Side-chain edits in a nanobody designed against a tRNA ligase C-terminal domain protein

The target was a His/Gly/Thr/Pro-type tRNA ligase C-terminal domain-containing protein from Cocleimonas.

Target sequence: MYLSQSNIDELREKVEHGGGFQIALVPMQSETFLNVKLATDQLYQDLINEGLTVLVDDRKQKPQNKFEVIAFLKIHHRVVISSRSISAKVYEYKDLKTDEFEKIPQTSVVEFLKKRVFDAHNN

Starting nanobody, numbered sequentially rather than by an antibody scheme: QVQLQESGGGLVQAGGSLRLSCAASGSLSSNYSMGWYRQAPGKQREFVAISLLEREYYAGSVKGRFTISRDNAKNTVYLQMNSLEPEDTAVYYCNVQLDDDNYWGQGTQVTVSA

Computed backbone of the complex, before any changes:
Amino acid sequence: MYLSQSNIDELREKVEHGGGFQIALVPMQSETFLNVKLATDQLYQDLINEGLTVLVDDRKQKPQNKFEVIAFLKIHHRVVISSRSISAKVYEYKDLKTDEFEKIPQTSVVEFLKKRVFDAHNN
Amino acid sequence: QVQLQESGGGLVQAGGSLRLSCAASGSLSSNYSMGWYRQAPGKQREFVAISLLEREYYAGSVKGRFTISRDNAKNTVYLQMNSLEPEDTAVYYCNVQLDDDNYWGQGTQVTVSA
């Protein structure tokens, strides 16, 4: 699901009633960098096809504002996508419960996220 | 830091084909996207095709007619344009996205006559 300013309160209500998102994708400057937009859209589709619940915050906002909404929606797994990280063939992952940070190879990011969501569910 | 040189534009009759080339040189990292945009007179520049992370993406208006390909050893991207229509008439620009930068070529004119 792609975030809009008009649906944030509705989404919080869903989170309070047992609905929510496992993963947040945060593209950086996707309005300027087509590679960021395309890579984000592709990762979103790959994750949805694996049955994961995913929120994309592609709003034209400062990163801190996006991170605050992700915290407000109680999402645990955050992935940042930037033109620089794409050039390095990685995505920037953060576990928002443990504050653990990791650069994940783009070729393994889907399997990495599946494992983290599965492990969190069983614990 | 990154220089782009397009070639292969020209005049062609409707239904014809052209192949554009773009060679990149300068300070290139190990991974960057290469693509094509176009601008017709009086219109905004629009996306045509991009090669990104070993995938190819196309604008809907050119899908099935245009093919992007890439030779990484030469830092060169190609656009094979088949079944050309007068509406494909534009200046075609090469684009590289690398780190936090966008690089553009000077463009090559493609003109499709009826």
């Amino acid at each position: 699901m792609y975030l809009s300013q008009s649906n944030i309160d509705e989404l919080r209500e869903k989170v309070e009633h047992g609905g929510g998102f496992q993963i947040a994708l945060v593209p950086m400057q996707s309005e300027t960098f087509l590679n960021v937009k395309l890579a984000t859209d592709q990762l979103y589709q790959d994750l949805i096809n694996e049955g994961l619940t995913v929120l994309v915050d592609d709003r034209k906002q400062k990163p801190q504002n996006k991170f605050e909404v992700i915290a407000f929606l109680k999402i645990h797994h955050r992935v940042v996508i930037s033109s620089r990280s794409i050039s390095a063939k990685v995505y920037e992952y953060k576990d928002l419960k443990t504050d653990e940070f990791e650069k994940i190879p783009q070729t393994s990011v889907v399997e990495f996220l599946k494992k983290r969501v599965f492990d969190a569910h069983n614990n | 830091q990154v220089q782009l040189q397009e070639s292969g534009g020209g005049l062609v009759q409707a239904g014809g084909s052209l192949r554009l080339s773009c060679a990149a040189s300068g300070s290139l990292s190990s991974n960057y996207s290469m693509g094509w945009y176009r601008q017709a007179p009086g219109k905004q520049r629009e996306f045509v095709a991009i090669s990104l992370l070993e995938r190819e993406y196309y604008a809907g208006s050119v899908k099935g007619r245009f093919t992007i390909s890439r030779d990484n050893a030469k830092n060169t991207v190609y656009l094979q344009m088949n079944s050309l229509e007068p509406e494909d008439t534009a200046v075609y620009y090469c684009n590289v996205q690398l780190d936090d930068d966008n690089y553009w070529g000077q463009g090559t004119q493609v003109t499709v006559s009826a």

All structures and changes in binding described here were predicted by computation, and none was measured.

1. The N31Y/Q97N/L98K variant was predicted to bind far less tightly than the starting design. In CDR1, N31 had hydrogen-bonded to the target's I86 backbone and S87, while Q97 in CDR3 lay against target L34 and N35 and bonded to the latter's backbone. L98 had only grazed the target. A bulky tyrosine or a shorter amide could have upset these bonds, but the variant had no reliable binding geometry to examine.

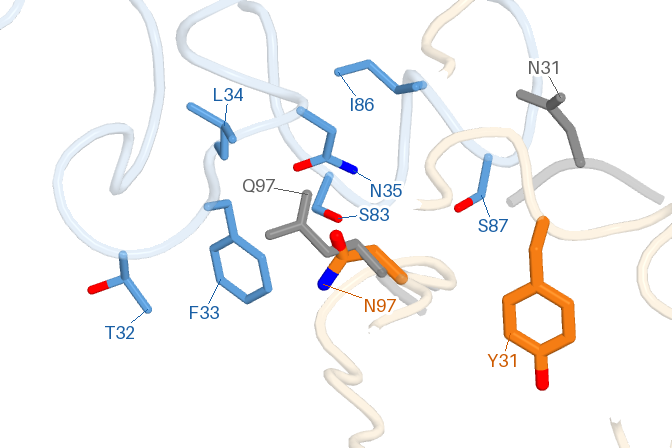
N31Y/Q97N laid onto the earlier pose near target L34, N35, I86 and S87, with old side chains gray, new ones orange and target residues blue. The close-ups each come from a single predicted structure, whose polar contacts are dashed; only those that persist from model to model count as bonds in the text.

2. The prediction classed R55G/D99G as strongly affinity-reducing relative to the starting design, still the current lead. R55 in CDR2 had hydrogen-bonded to target Q42, and the backbone of D99 in CDR3 to target S83, R84 and S87. Glycine removes the arginine's reach and can make a loop more flexible. Either effect might have mattered, as the complex could not be modelled with confidence.

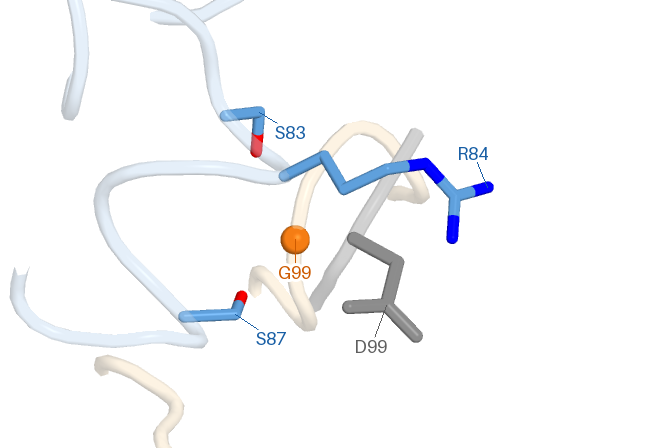
D99G laid onto the earlier pose beside target S83, R84 and S87.

3. With S33D/Q97E, binding was expected to fall far below that of the current lead, and no dependable pose emerged. The binder's S33, in CDR1, had lightly brushed target N35, which Q97 also contacted. The edits put two negative charges beside this neutral patch and removed the glutamine's hydrogen-bond donor. Burying carboxylates without a compensating charge was a plausible cost.

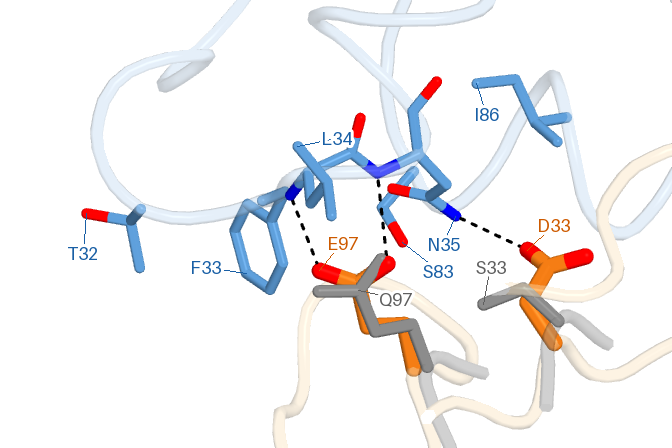
S33D/Q97E with target F33, L34 and N35 among the surrounding residues.

4. The S33V/D99S edits severely compromised predicted affinity compared with the current lead. Valine replaced a small hydroxyl near target N35 with a branched, nonpolar group. Serine could in principle have kept the backbone bonds of D99 to target S83, R84 and S87, so the old contacts offered no clear explanation, and the new ones were uncertain.

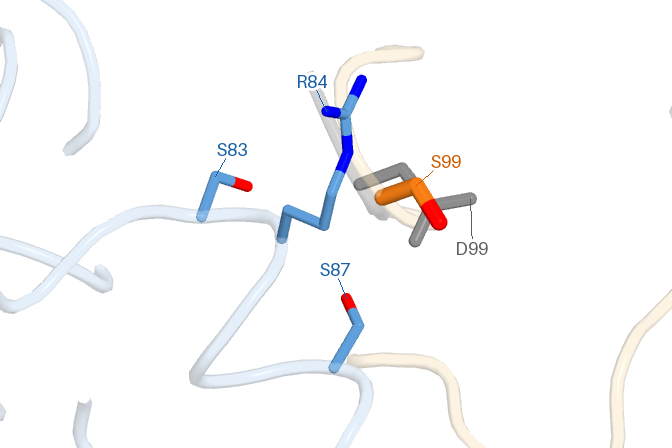
D99S beside target S83, R84 and S87.

5. Y57R/D99I/D100N yielded a much looser predicted binder than the current lead, with no trustworthy pose. Y57 in CDR2 had rested on target L38, and D100 in CDR3 had formed a salt bridge with target R84. The edits placed a charge beside the leucine, neutralised the arginine's partner and introduced a β-branched residue where the binder's backbone met the target. Their separate costs could not be determined.

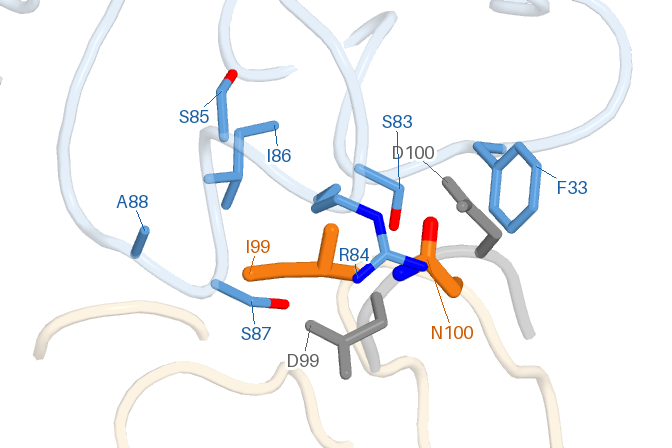
D99I/D100N laid onto the earlier pose near target S83, R84 and S87.

6. The N31E/D99L variant was predicted to bind more tightly than the current lead, and replaced it. E31 gave up the asparagine's bond to the target's I86 backbone, but gained a backbone-to-backbone bond with S87 and a salt bridge with K89. L99 lost the backbone bond to target R84, kept those to S83 and S87, and added packing against S87. Charge pairing and extra nonpolar contact were both reasonable sources of the gain, although neither edit was tested alone.

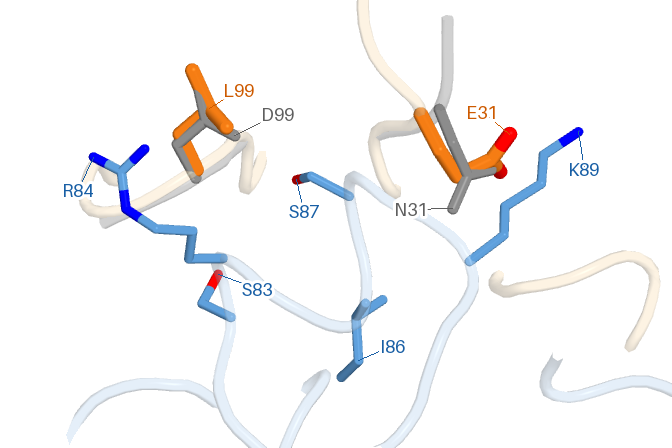
N31E/D99L with target S83, R84, I86, S87 and K89.

7. E31S/L53M/R55Q was classed as sharply reducing predicted affinity relative to the new lead. Serine could not maintain the salt bridge from E31 to target K89. In CDR2, the other edits altered L53, which lay against target I86 and Q106, and shortened R55, which now simply rested on Q42. The lost charge pair may have contributed, but the variant's placement was too uncertain to tell.

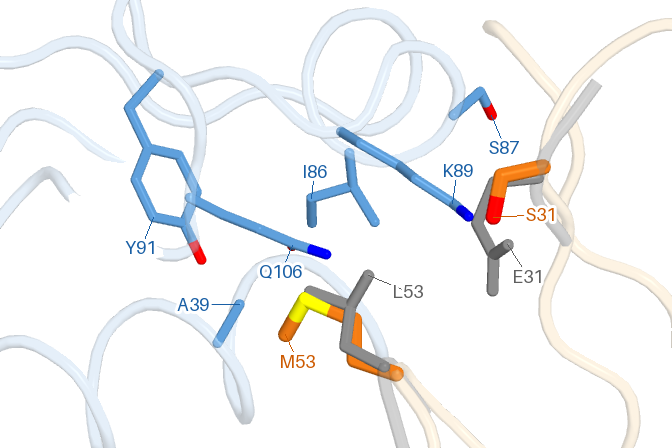
E31S/L53M near target I86, S87, K89 and Q106.

8. After E31D/L99Y, binding was expected to decrease relative to the current lead. D31 kept the salt bridge with target K89, but lost its packing and one hydrogen bond with S87. Y99 retained the leucine's contacts and added packing and a backbone bond with target R84, while the binder's D100 ceased to pack on that arginine. The shorter acid may have fitted less closely, or the ring may have displaced its neighbour.

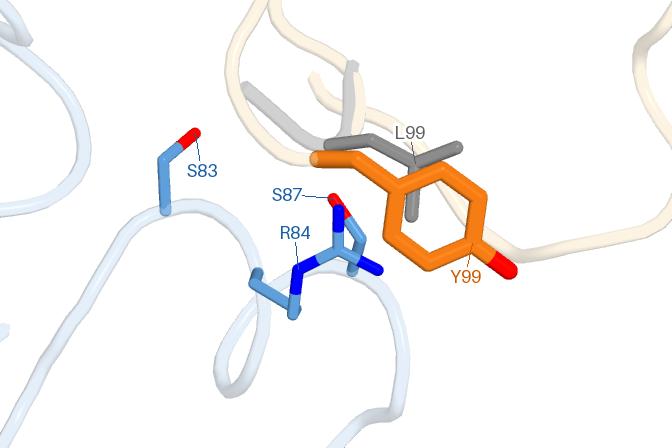
L99Y beside target S83, R84 and S87.

9. The S33G/L52D edits greatly weakened predicted affinity against the current lead and left the binding mode unresolved. L52 in CDR2 had lain against target N35, which the binder's S33 touched lightly. Removing the serine side chain and exchanging the leucine for a carboxylate probably left that asparagine poorly covered, with an unpaired charge beside it.

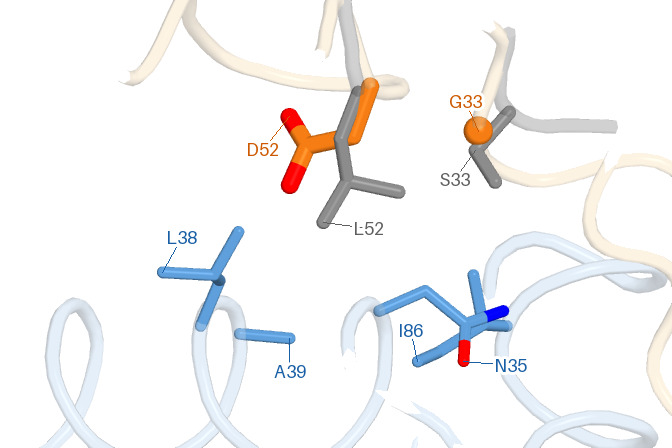
S33G/L52D laid onto the earlier pose near target N35, L38, A39 and I86.

10. S33N/L52E/L53V gave a far looser modelled binder than the current lead, again without a credible pose. An acid once more replaced the leucine against target N35, this time with a larger residue at binder position 33, and valine shortened the side chain that had reached target I86 and Q106. Steps 9 and 10 together suggested that negative charge was unsuitable at position 52, though both also changed S33.

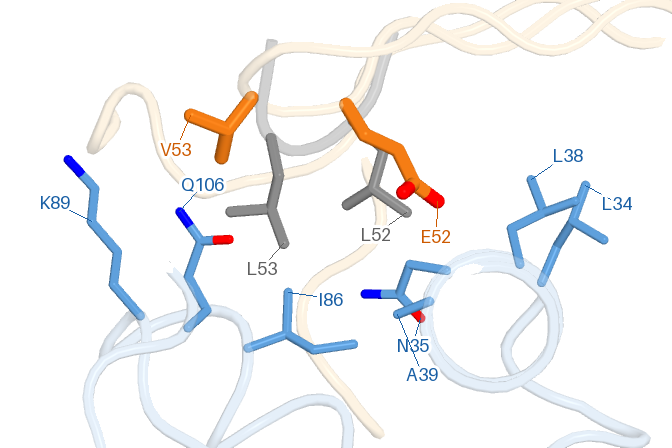
L52E/L53V laid onto the earlier pose near target N35, I86 and Q106.

11. The R55T/L99Q variant was predicted to bind much less tightly than the current lead. Threonine offered less reach towards target Q42 than arginine, and glutamine put a polar group where leucine had packed on target S87. No new contacts could be assigned reliably. Since the starting design had tolerated a polar residue at position 99, polarity alone was an unlikely explanation.

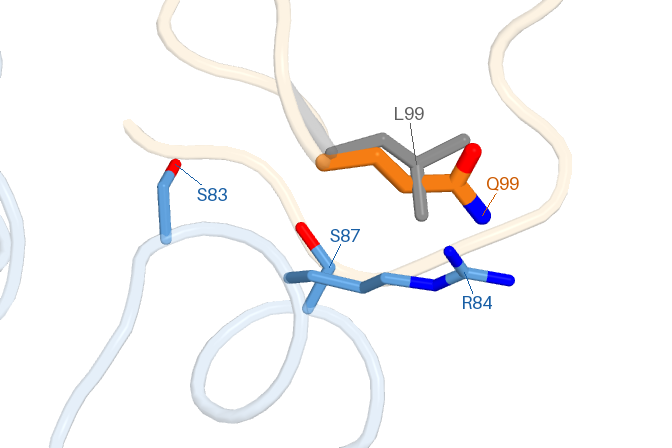
L99Q beside target S83, R84 and S87.

12. The prediction classed S30G/L52V/D101S as affinity-enhancing, and this variant became the current lead. V52 preserved the leucine's contact with target N35, consistent with that site suiting a nonpolar group. G30 in CDR1 kept only a faint contact with target S87, and S101 in CDR3 skimmed target F33 as the aspartate had. Nearby, the binder's I50 shifted its packing from target L38 to L34. These modest changes did not clearly account for the gain.

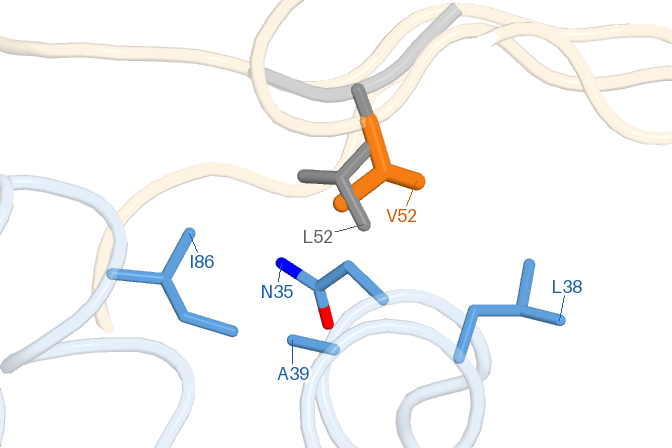
L52V with target N35, L38, A39 and I86.

13. With I50L/N102Q, binding was expected to increase over the current lead, and both edits were carried forward. In CDR2, I50 had contacted only target L34, whereas L50 spanned L34, N35 and L38. In CDR3, Q102 kept the asparagine's hydrogen bond to the target's T32 backbone and its packing on F33. Branching one carbon further out probably let leucine cover the helix more fully, although a contribution from the glutamine could not be excluded.

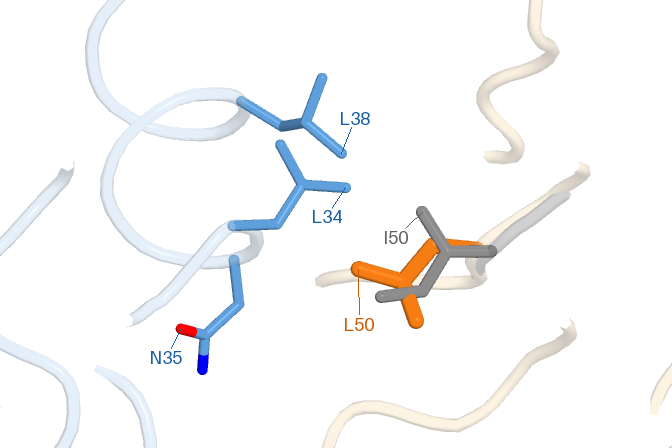
I50L with target L34, N35 and L38.

14. The D100S/Q102L edits lowered predicted affinity relative to the current lead. S100 made a hydrogen bond to target R84 in place of the aspartate's salt bridge and packing. L102 still lay against target F33 but, lacking an amide, lost the bond to the T32 backbone. Each edit thus gave up a specific polar interaction, and either could have caused the decline.

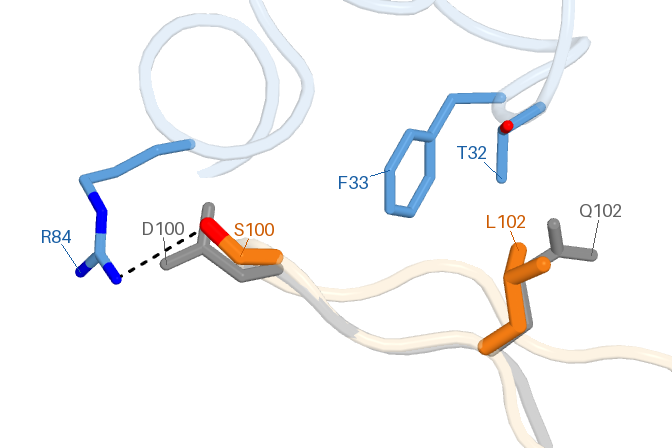
D100S/Q102L with target T32, F33 and R84.

15. S33L/Q97I yielded a much looser predicted binder than the current lead, with no well-defined pose. In the lead, the binder's S33 now hydrogen-bonded to target N35, and Q97 bonded to the backbone of both L34 and N35. Neither nonpolar side chain could supply those bonds, and leucine may also have crowded the site. Together with the earlier replacements, this suggested that these positions needed a particular size as well as polarity.

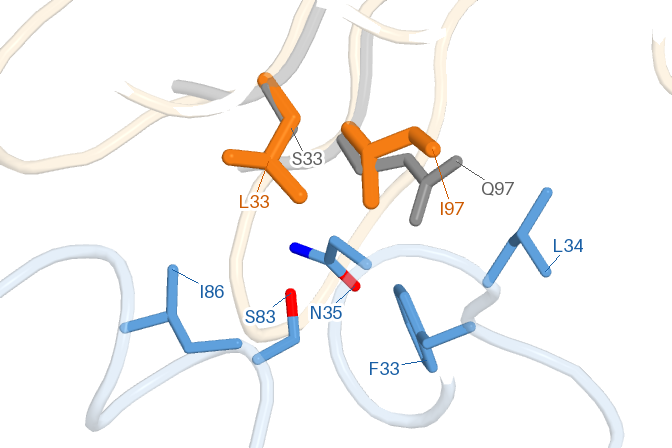
S33L/Q97I laid onto the earlier pose near target F33, L34 and N35.

16. The L53F/L99G variant was predicted to bind far less tightly than the current lead. F53 kept the contacts with target I86 and Q106 and also reached K89. G99 retained the backbone bonds to target S83 and S87 but lost the leucine's packing on S87. That loss, greater loop flexibility or a poor fit of the ring might have been responsible, as the contact changes alone seemed small for so large a fall.

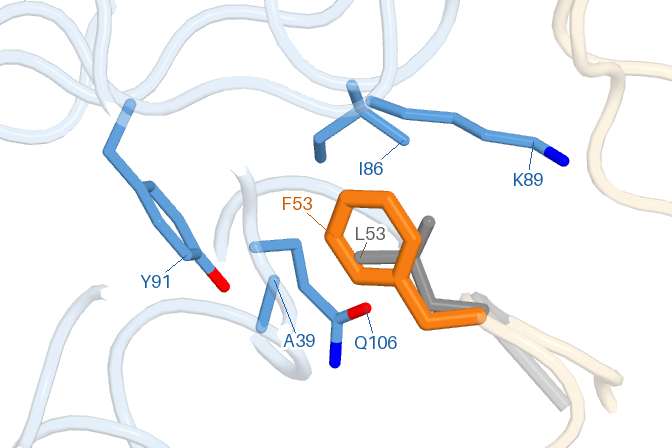
L53F near target I86, K89, Y91 and Q106.

The best design overall came from step 13 and carried S30G, N31E, I50L, L52V, D99L, D101S and N102Q. It had a confidently modelled interface and was predicted to bind far more tightly than the starting nanobody.

Final sequence: QVQLQESGGGLVQAGGSLRLSCAASGSLSGEYSMGWYRQAPGKQREFVALSVLEREYYAGSVKGRFTISRDNAKNTVYLQMNSLEPEDTAVYYCNVQLLDSQYWGQGTQVTVSA

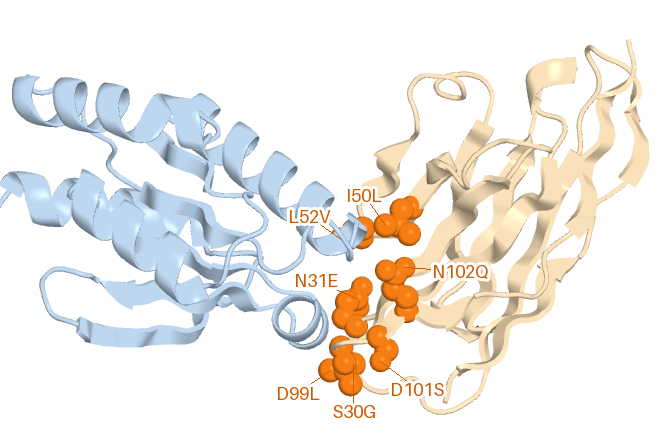
The final complex, with the target pale blue, the binder pale orange and side chains that differ from the start as orange spheres.

The predictions favored a binder that engaged two patches of the target. On the first, from T32 to Q42, binder F47, L50 and Y57 covered the target's L34 and L38, while a nonpolar residue at 52, valine in the best design, rested on N35. Polar side chains completed this patch: a small hydroxyl at binder position 33 for target N35, glutamine at 97 for the L34 and N35 backbone, and an amide at 102 for the T32 backbone. The long side chain of binder R55 reached target Q42.

On the second patch, from S83 to K89, the predictions favored acids facing the target's basic residues, with binder E31 paired to K89 and D100 to R84. Leucine at 53 covered target I86 and Q106, and leucine at 99 packed on S87 while its backbone bonded to S83 and S87.

The changes to avoid were acids near target N35, glycine at binder position 99, loss of either salt bridge, and replacement of binder S33, L53, R55 or Q97. Because every step combined edits, these preferences remained inferences from groups of changes rather than isolated effects.